Target, SH3 domain-binding glutamic acid-rich-like protein 3: MSRAHPGGGATEKLCGKCSSLLSGTEEGKRHTAAAMVIKLYYTTVTASREVKSQQARVICILDSKGVKYELVDISQDNALLEEMRTLSGNPNAMPPQLFNGTSYCGDHMLLEDAVEDNAVEKFLKLT

Starting minibinder: SRVEANFRGFMFLVRMFPEFVERNPSNSPEARRERREMMEEIQEQRRKLLRAIREELERRRRQ

Predicted starting complex, target first:
Amino acid sequence: MSRAHPGGGATEKLCGKCSSLLSGTEEGKRHTAAAMVIKLYYTTVTASREVKSQQARVICILDSKGVKYELVDISQDNALLEEMRTLSGNPNAMPPQLFNGTSYCGDHMLLEDAVEDNAVEKFLKLT
Amino acid sequence: SRVEANFRGFMFLVRMFPEFVERNPSNSPEARRERREMMEEIQEQRRKLLRAIREELERRRRQ
């Protein structure tokens, strides 16, 4: 797979010039394993039809794009709700919310925009 | 366990109810309907919790 790593999307020339610094060197440019884990914060328990529909749509998109992701059920631990809100920077955030590790990617609306732009991998910070 | 998972889900809805009301504090028919639907969901989760507890107690009796 020629694009096995995410960073190559920008310019391969930049990566090639700083090869010792970018890859094996400090690895500081490389994301940790935790930063590469796509997480979908969602709830299995909700009265909101909008939340249910939005979550189903997000899952459908991720599955159709072949994206590997972890489900984080905020109904099972209040700390997860607070985590989702803190990391997104929105104290009123509601699921679904997408993250790459601890880095906030966006909500269902931004994902839909990314689908229209054929930029889902960029939106998920995989590139 | 199933009992623990259902308890957490029930408590999640109970915790979220005040936030839900604060976001839409009006007495509009729409807001009243939304509050009623939330209460109905809380009751459904309560029933699921009670069922899980009953099933666990029966399972322990058979052991």

The site included a target loop bearing Val45, Thr46 and Ala47, a largely helical stretch from Ile74 to Arg85, and the loop residues Asn92 and Met94. The binder's first helix supplied most of the starting contacts, while its second lay against the target's Val45 and Ala47. All structures and binding outcomes here were computed, not measured. Each trial made one mutation in the best design so far, and only improvements were carried forward.

When Gln45 to Phe was introduced in the binder's second helix, the predicted complex was far weaker. Both side chains rested on target Val45, but the first helix shifted its contacts, gaining some with the target's Thr46, Ala47 and Met94 and losing those with Gln76. The bulky ring may have tilted the binder away from that anchor.

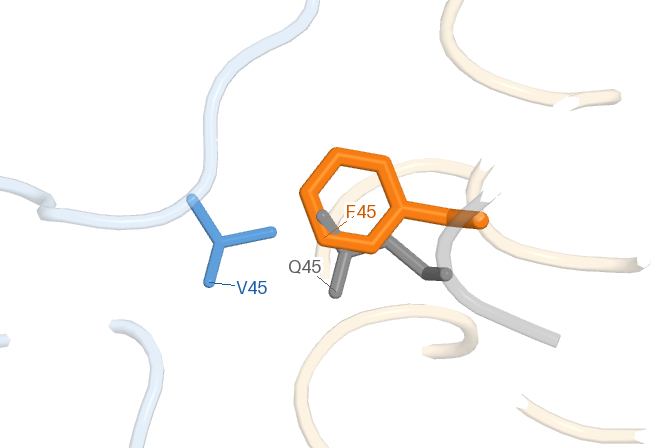
Binder Gln45 to Phe beside target Val45, with the old side chain gray, the new one orange and target residues blue. The close-ups each come from a single predicted structure, whose polar contacts are dashed; a bond that most other predictions lack is treated as absent in the text.

With Met38 to Leu, also in the second helix, predicted binding was essentially unchanged. Leucine sat against target Ala47 as methionine had, so one hydrophobic side chain apparently stood in for the other.

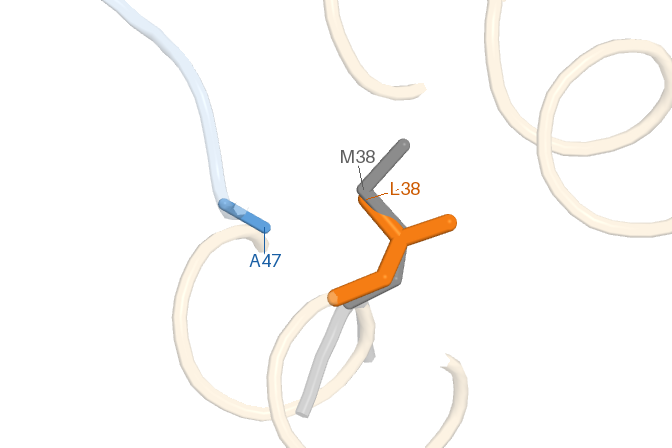
Binder Met38 to Leu beside target Ala47.

In the Arg15 to Val variant, modelled binding was far weaker than in the starting design. From the first helix, arginine had lain against target Asn78, hydrogen-bonded to it and formed a salt bridge with Glu82. Valine is too short and nonpolar for that job and suits helices less well, which may be why the variant could not be placed reliably.

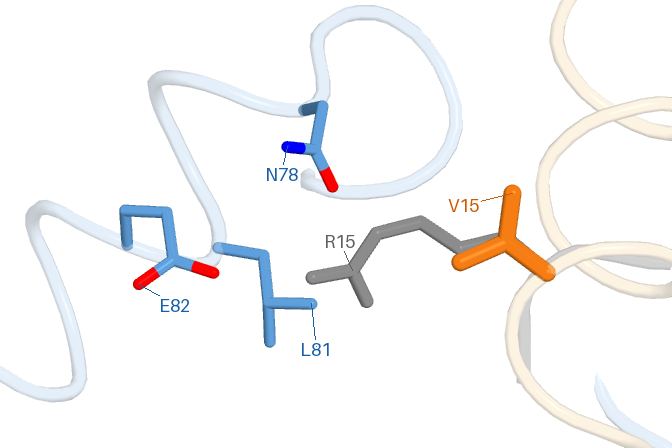
Binder Arg15 to Val, overlaid on the earlier pose, with target Asn78, Leu81 and Glu82.

Predicted affinity for Arg23 to Tyr, further along the first helix, was badly compromised. Arginine had touched target Met94 and hydrogen-bonded to the Asn92 backbone, although it sat near the like charge of target Arg85. Tyrosine gave no dependable binding geometry, suggesting that arginine's reach and flexibility outweighed the repulsion.

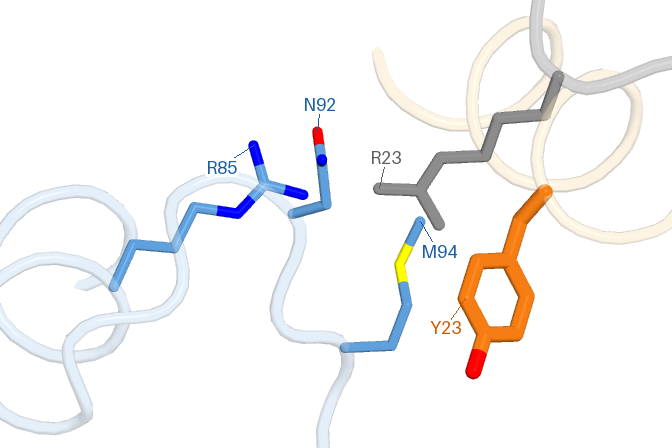
Binder Arg23 to Tyr with target Arg85, Asn92 and Met94.

When Phe12 to Arg was introduced in the middle of the first helix, the computed complex was much weaker. The ring had nestled against target Ile74 and Ser75, and with arginine no convincing arrangement emerged. Putting a charge where an aromatic face had been tucked in was probably costly.

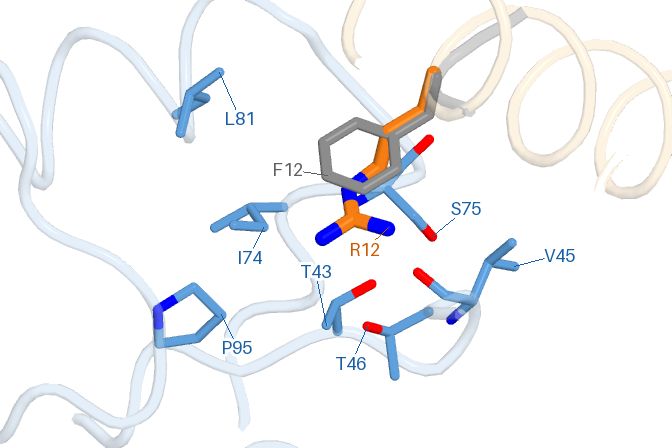
Binder Phe12 to Arg, overlaid on the earlier pose, with target residues including Val45, Ile74, Ser75 and Leu81.

Introducing Ala5 to Arg near the start of the first helix improved predicted binding. The backbone hydrogen bond to target Gln76 remained, while the longer side chain now lay along Gln76 and formed a salt bridge with target Asp73. These additions seemed to outweigh the loss of binder Arg23's hydrogen bond to target Asn92. This became the best design so far.

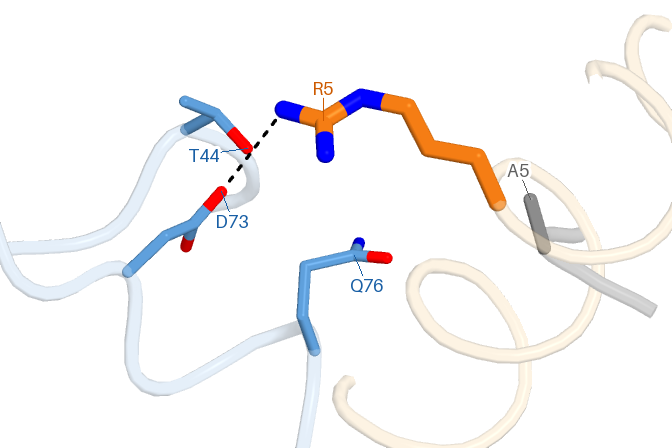
Binder Ala5 to Arg with target Thr44, Asp73 and Gln76.

In the Gly9 to Gln variant, binding was predicted to be weaker than in the new best design. This first-helix glycine had only grazed target Val45, Ser75 and Gln76. Glutamine leaned on Val45 and hydrogen-bonded to target Thr44, but binder Arg5 lost its backbone hydrogen bond to Gln76, and binder Gln45 left Val45. Making room for it apparently cost more than it returned.

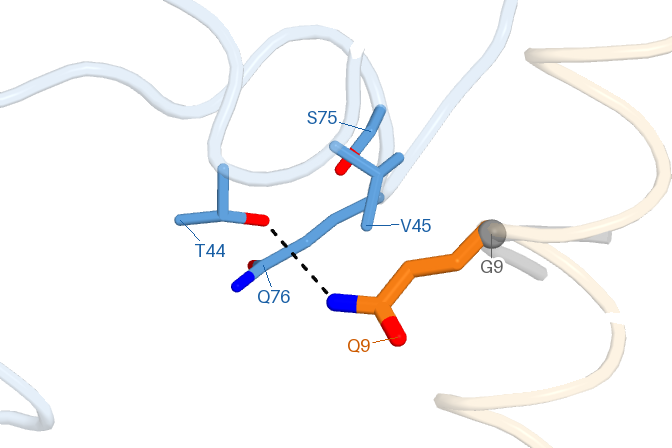
Binder Gly9 to Gln with target Thr44, Val45, Ser75 and Gln76.

Expected affinity for Arg5 to Lys was about unaltered. Lysine kept the backbone hydrogen bond to target Gln76 but lacked arginine's packing there and its salt bridge with Asp73. Neither of those looked essential, then, and positive charge in the neighborhood may have been enough. Arg5 stayed.

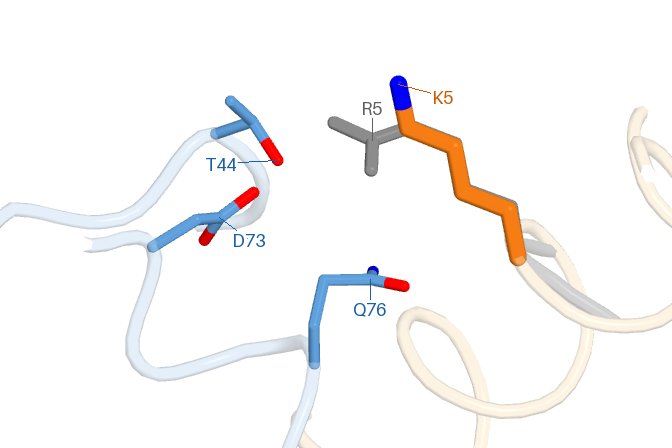
Binder Arg5 to Lys with target Thr44, Asp73 and Gln76.

When Glu41 to Trp was introduced in the second helix, the modelled complex was far weaker. Glutamate had rested on target Ala47. Tryptophan covered both Ala47 and Thr46 and hydrogen-bonded to the latter's backbone, and the first helix gained contacts too. The contacts did not explain the loss, although the large ring may have forced a less favorable seating.

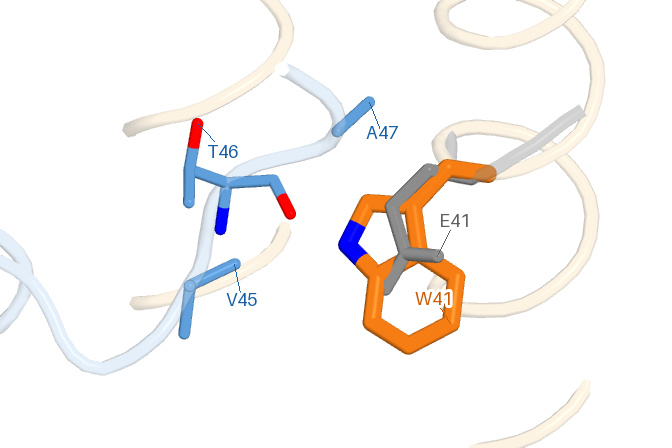
Binder Glu41 to Trp with target Val45, Thr46 and Ala47, the old binder overlaid on the new pose.

Putting Met38 to Val into the best design so far left predicted binding about where it was. The shorter, branched side chain still reached target Ala47, so methionine's length seemed unnecessary.

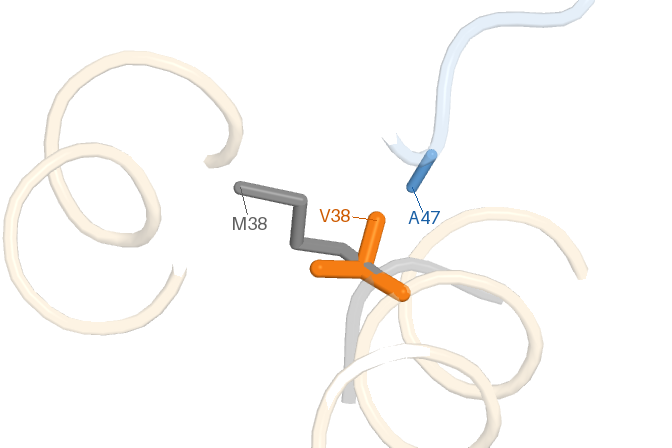
Binder Met38 to Val beside target Ala47.

The Arg5 to Glu variant was predicted to bind more weakly than the best design so far. Like lysine, glutamate kept only the backbone hydrogen bond to target Gln76. Since lysine had been tolerated, the likely problem was a negative charge near target Asp73.

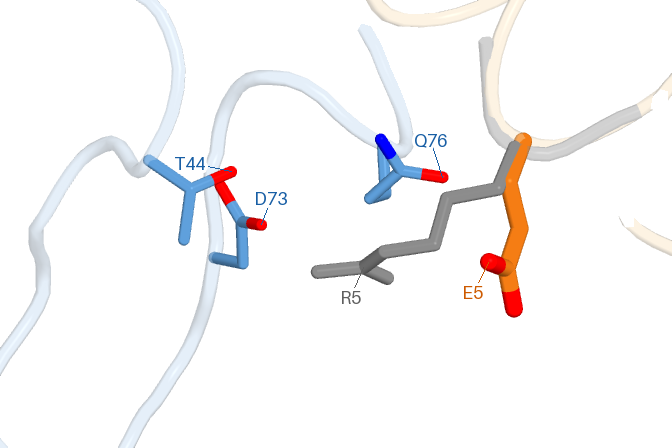
Binder Arg5 to Glu with target Thr44, Asp73 and Gln76.

Computed affinity for Met38 to His was improved. Histidine met target Ala47 just as methionine, leucine and valine had, and binder Leu13 gained a contact with target Thr46. The flat, polar ring may have seated the binder better against the loop, but that Leu13 contact had also appeared in poorer variants, so the cause remained uncertain. His38 joined Arg5 in the best design so far.

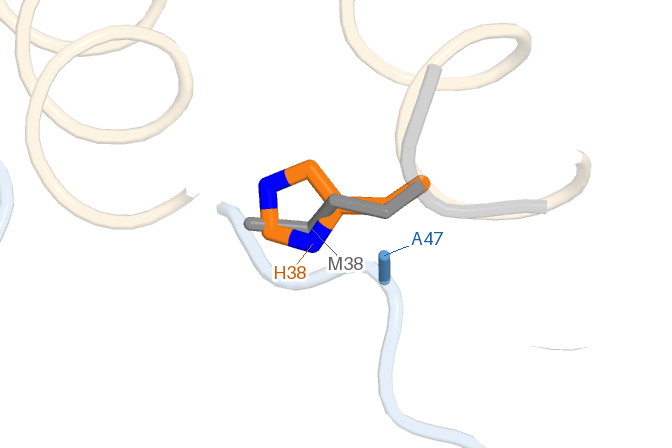
Binder Met38 to His beside target Ala47.

When Phe12 to Tyr was introduced, the predicted complex was about as tight as before. Tyrosine preserved the ring's fit against target Ile74 and Ser75, and its hydroxyl seemed to be accommodated without benefit. Phe12 was retained.

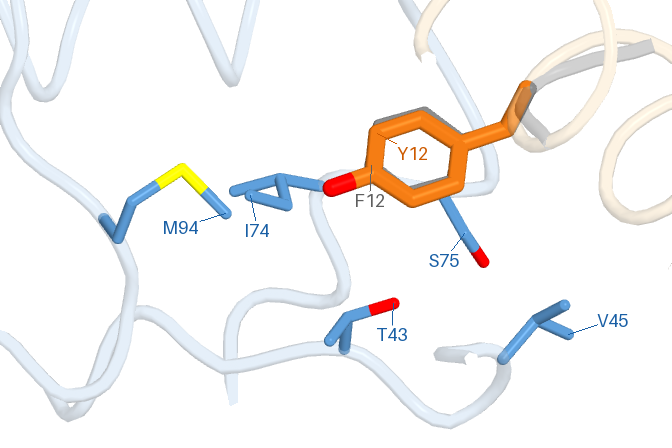
Binder Phe12 to Tyr with target Thr43, Val45, Ile74, Ser75 and Met94.

Introducing Leu13 to Tyr in the first helix greatly weakened predicted binding. Leucine had fitted against target Val45 and Thr46, whereas the variant had no trustworthy placement. The space beside the loop was probably too tight for a long, rigid aromatic side chain.

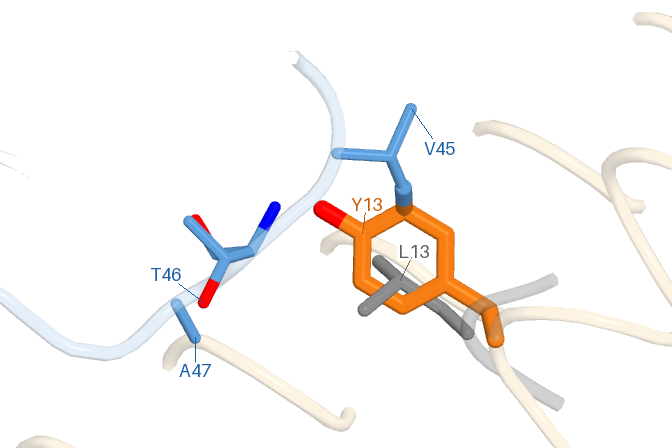
Binder Leu13 to Tyr with target Val45, Thr46 and Ala47.

In the Glu37 to Asp variant, modelled binding was about as strong as in the best design so far. Both acids only skimmed target Ala47 from the second helix, so shortening this peripheral side chain presumably had little to disturb.

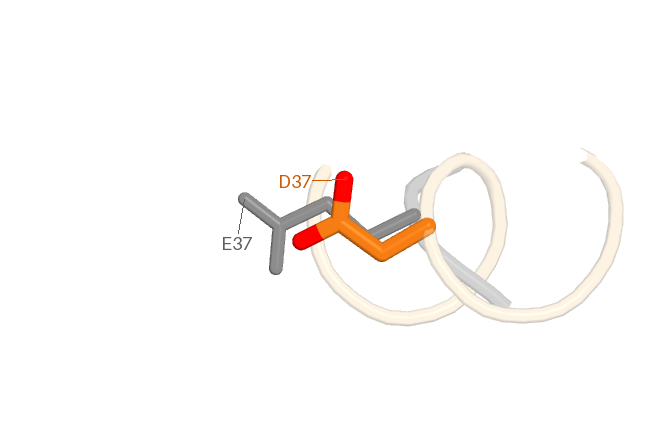
Binder Glu37 to Asp, with no target residue near enough to draw.

Predicted affinity for Gly9 to Ser was essentially unaltered. Unlike glycine, serine pressed against target Val45 and hydrogen-bonded to Gln76. Binder Phe12 also gained contact with Val45, while binder Gln45 lost it. A small side chain apparently fitted where glutamine had been disruptive, but with no net gain, Gly9 stayed.

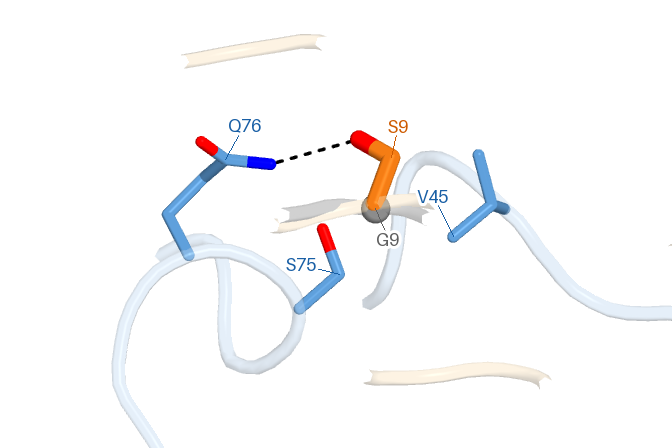
Binder Gly9 to Ser with target Val45, Ser75 and Gln76.

When Phe12 to Val was introduced, the computed complex was far weaker. Without the ring against target Ile74 and Ser75, the binder's position became uncertain. Taken with the arginine and tyrosine trials, this suggested that the spot needed a broad aromatic surface, which a small hydrophobic group could not supply.

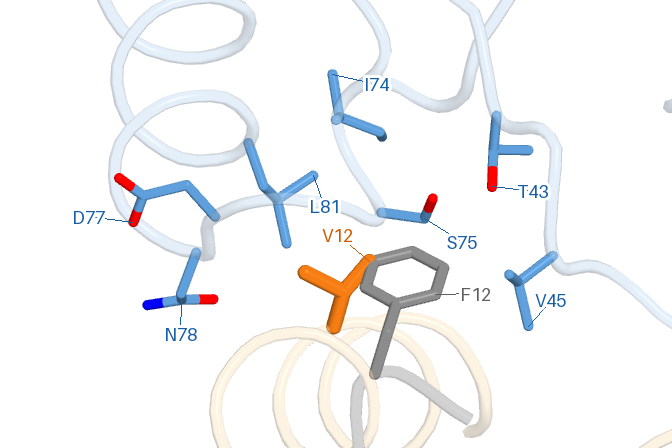
Binder Phe12 to Val, overlaid on the earlier pose, with target residues including Ile74, Ser75, Asn78 and Leu81.

Introducing Glu41 to Asn weakened predicted binding. Asparagine touched target Ala47 as glutamate had, so the contacts offered no explanation. Both replacements tried here removed a negative charge, which may have mattered, and asparagine is also a poorer helix former.

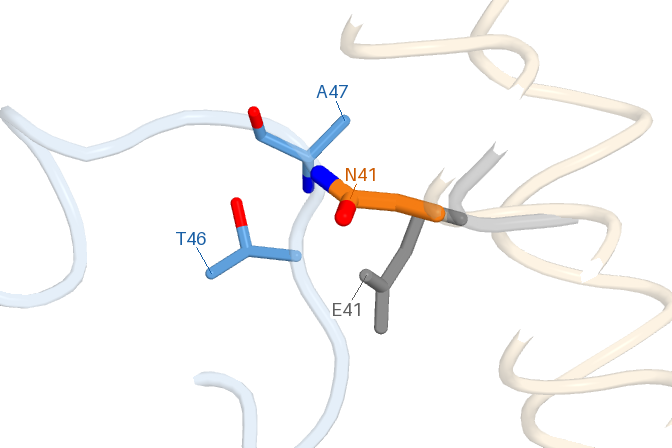
Binder Glu41 to Asn with target Thr46 and Ala47.

In the Glu19 to Tyr variant, expected binding was far weaker than in the best design so far. This first-helix glutamate had formed a salt bridge with target Arg85, while tyrosine found no lasting partner on the target. Losing that pair probably outweighed any relief from binder Arg33 no longer lying near target Arg49.

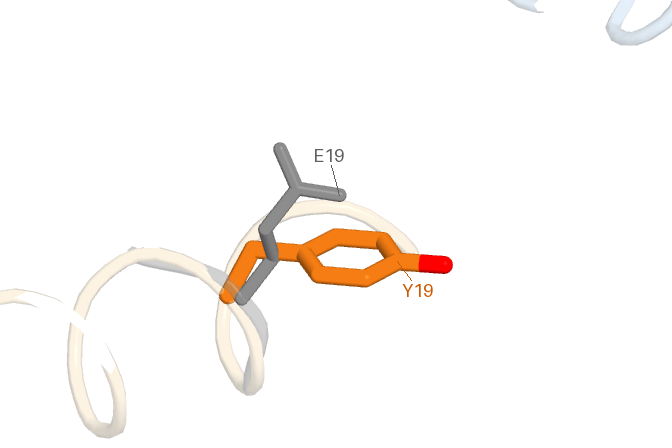
Binder Glu19 to Tyr, the old binder overlaid on the new pose, with no target residue near enough to draw.

The best design overall carried Ala5 to Arg and Met38 to His. Its interface was modelled with confidence, and its predicted binding was far better than that of the starting design.

Final minibinder: SRVERNFRGFMFLVRMFPEFVERNPSNSPEARRERREHMEEIQEQRRKLLRAIREELERRRRQ

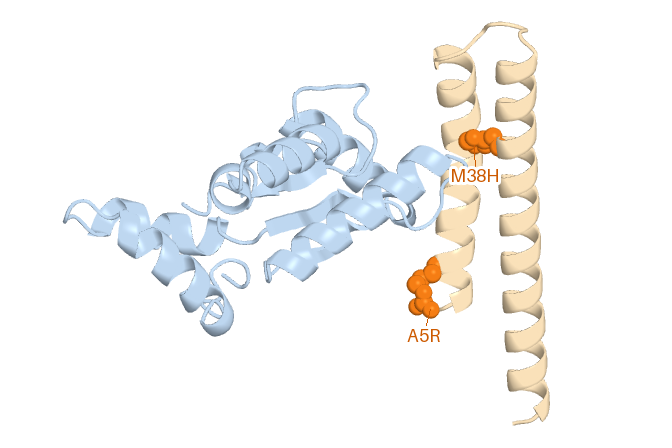
The whole final complex, with the target pale blue, the binder pale orange and the binder's Arg5 and His38 side chains as orange spheres.

Against this target, the predictions favored a first helix with a snug nonpolar center: an aromatic ring, Phe or Tyr, at binder position 12 against target Ile74 and Ser75, and leucine at 13 against target Val45 and Thr46. They preferred a small Gly or Ser at 9 and a positive Arg or Lys at 5, near target Asp73 and Gln76. Further along, they favored keeping binder Arg15 at target Asn78, binder Glu19 paired with target Arg85, and binder Arg23 on target Met94, though each was compared with only one alternative. The Arg5 and Arg15 salt bridges were absent from the final model, so those exact pairings seemed optional. Binder Arg8 and Met16 touched target Gln76 and Met94, respectively, but were never varied.

On the binder's second helix, the predictions favored His38 and Glu41 against target Ala47, and Gln45 against target Val45. They argued against new aromatic bulk at binder positions 13, 19, 23, 41 and 45, an acid at 5, a long side chain at 9, and giving up the ring at 12 or the charged residues at 15 and 41. Added contacts alone were a poor guide, since several variants that gained them were predicted to bind less well.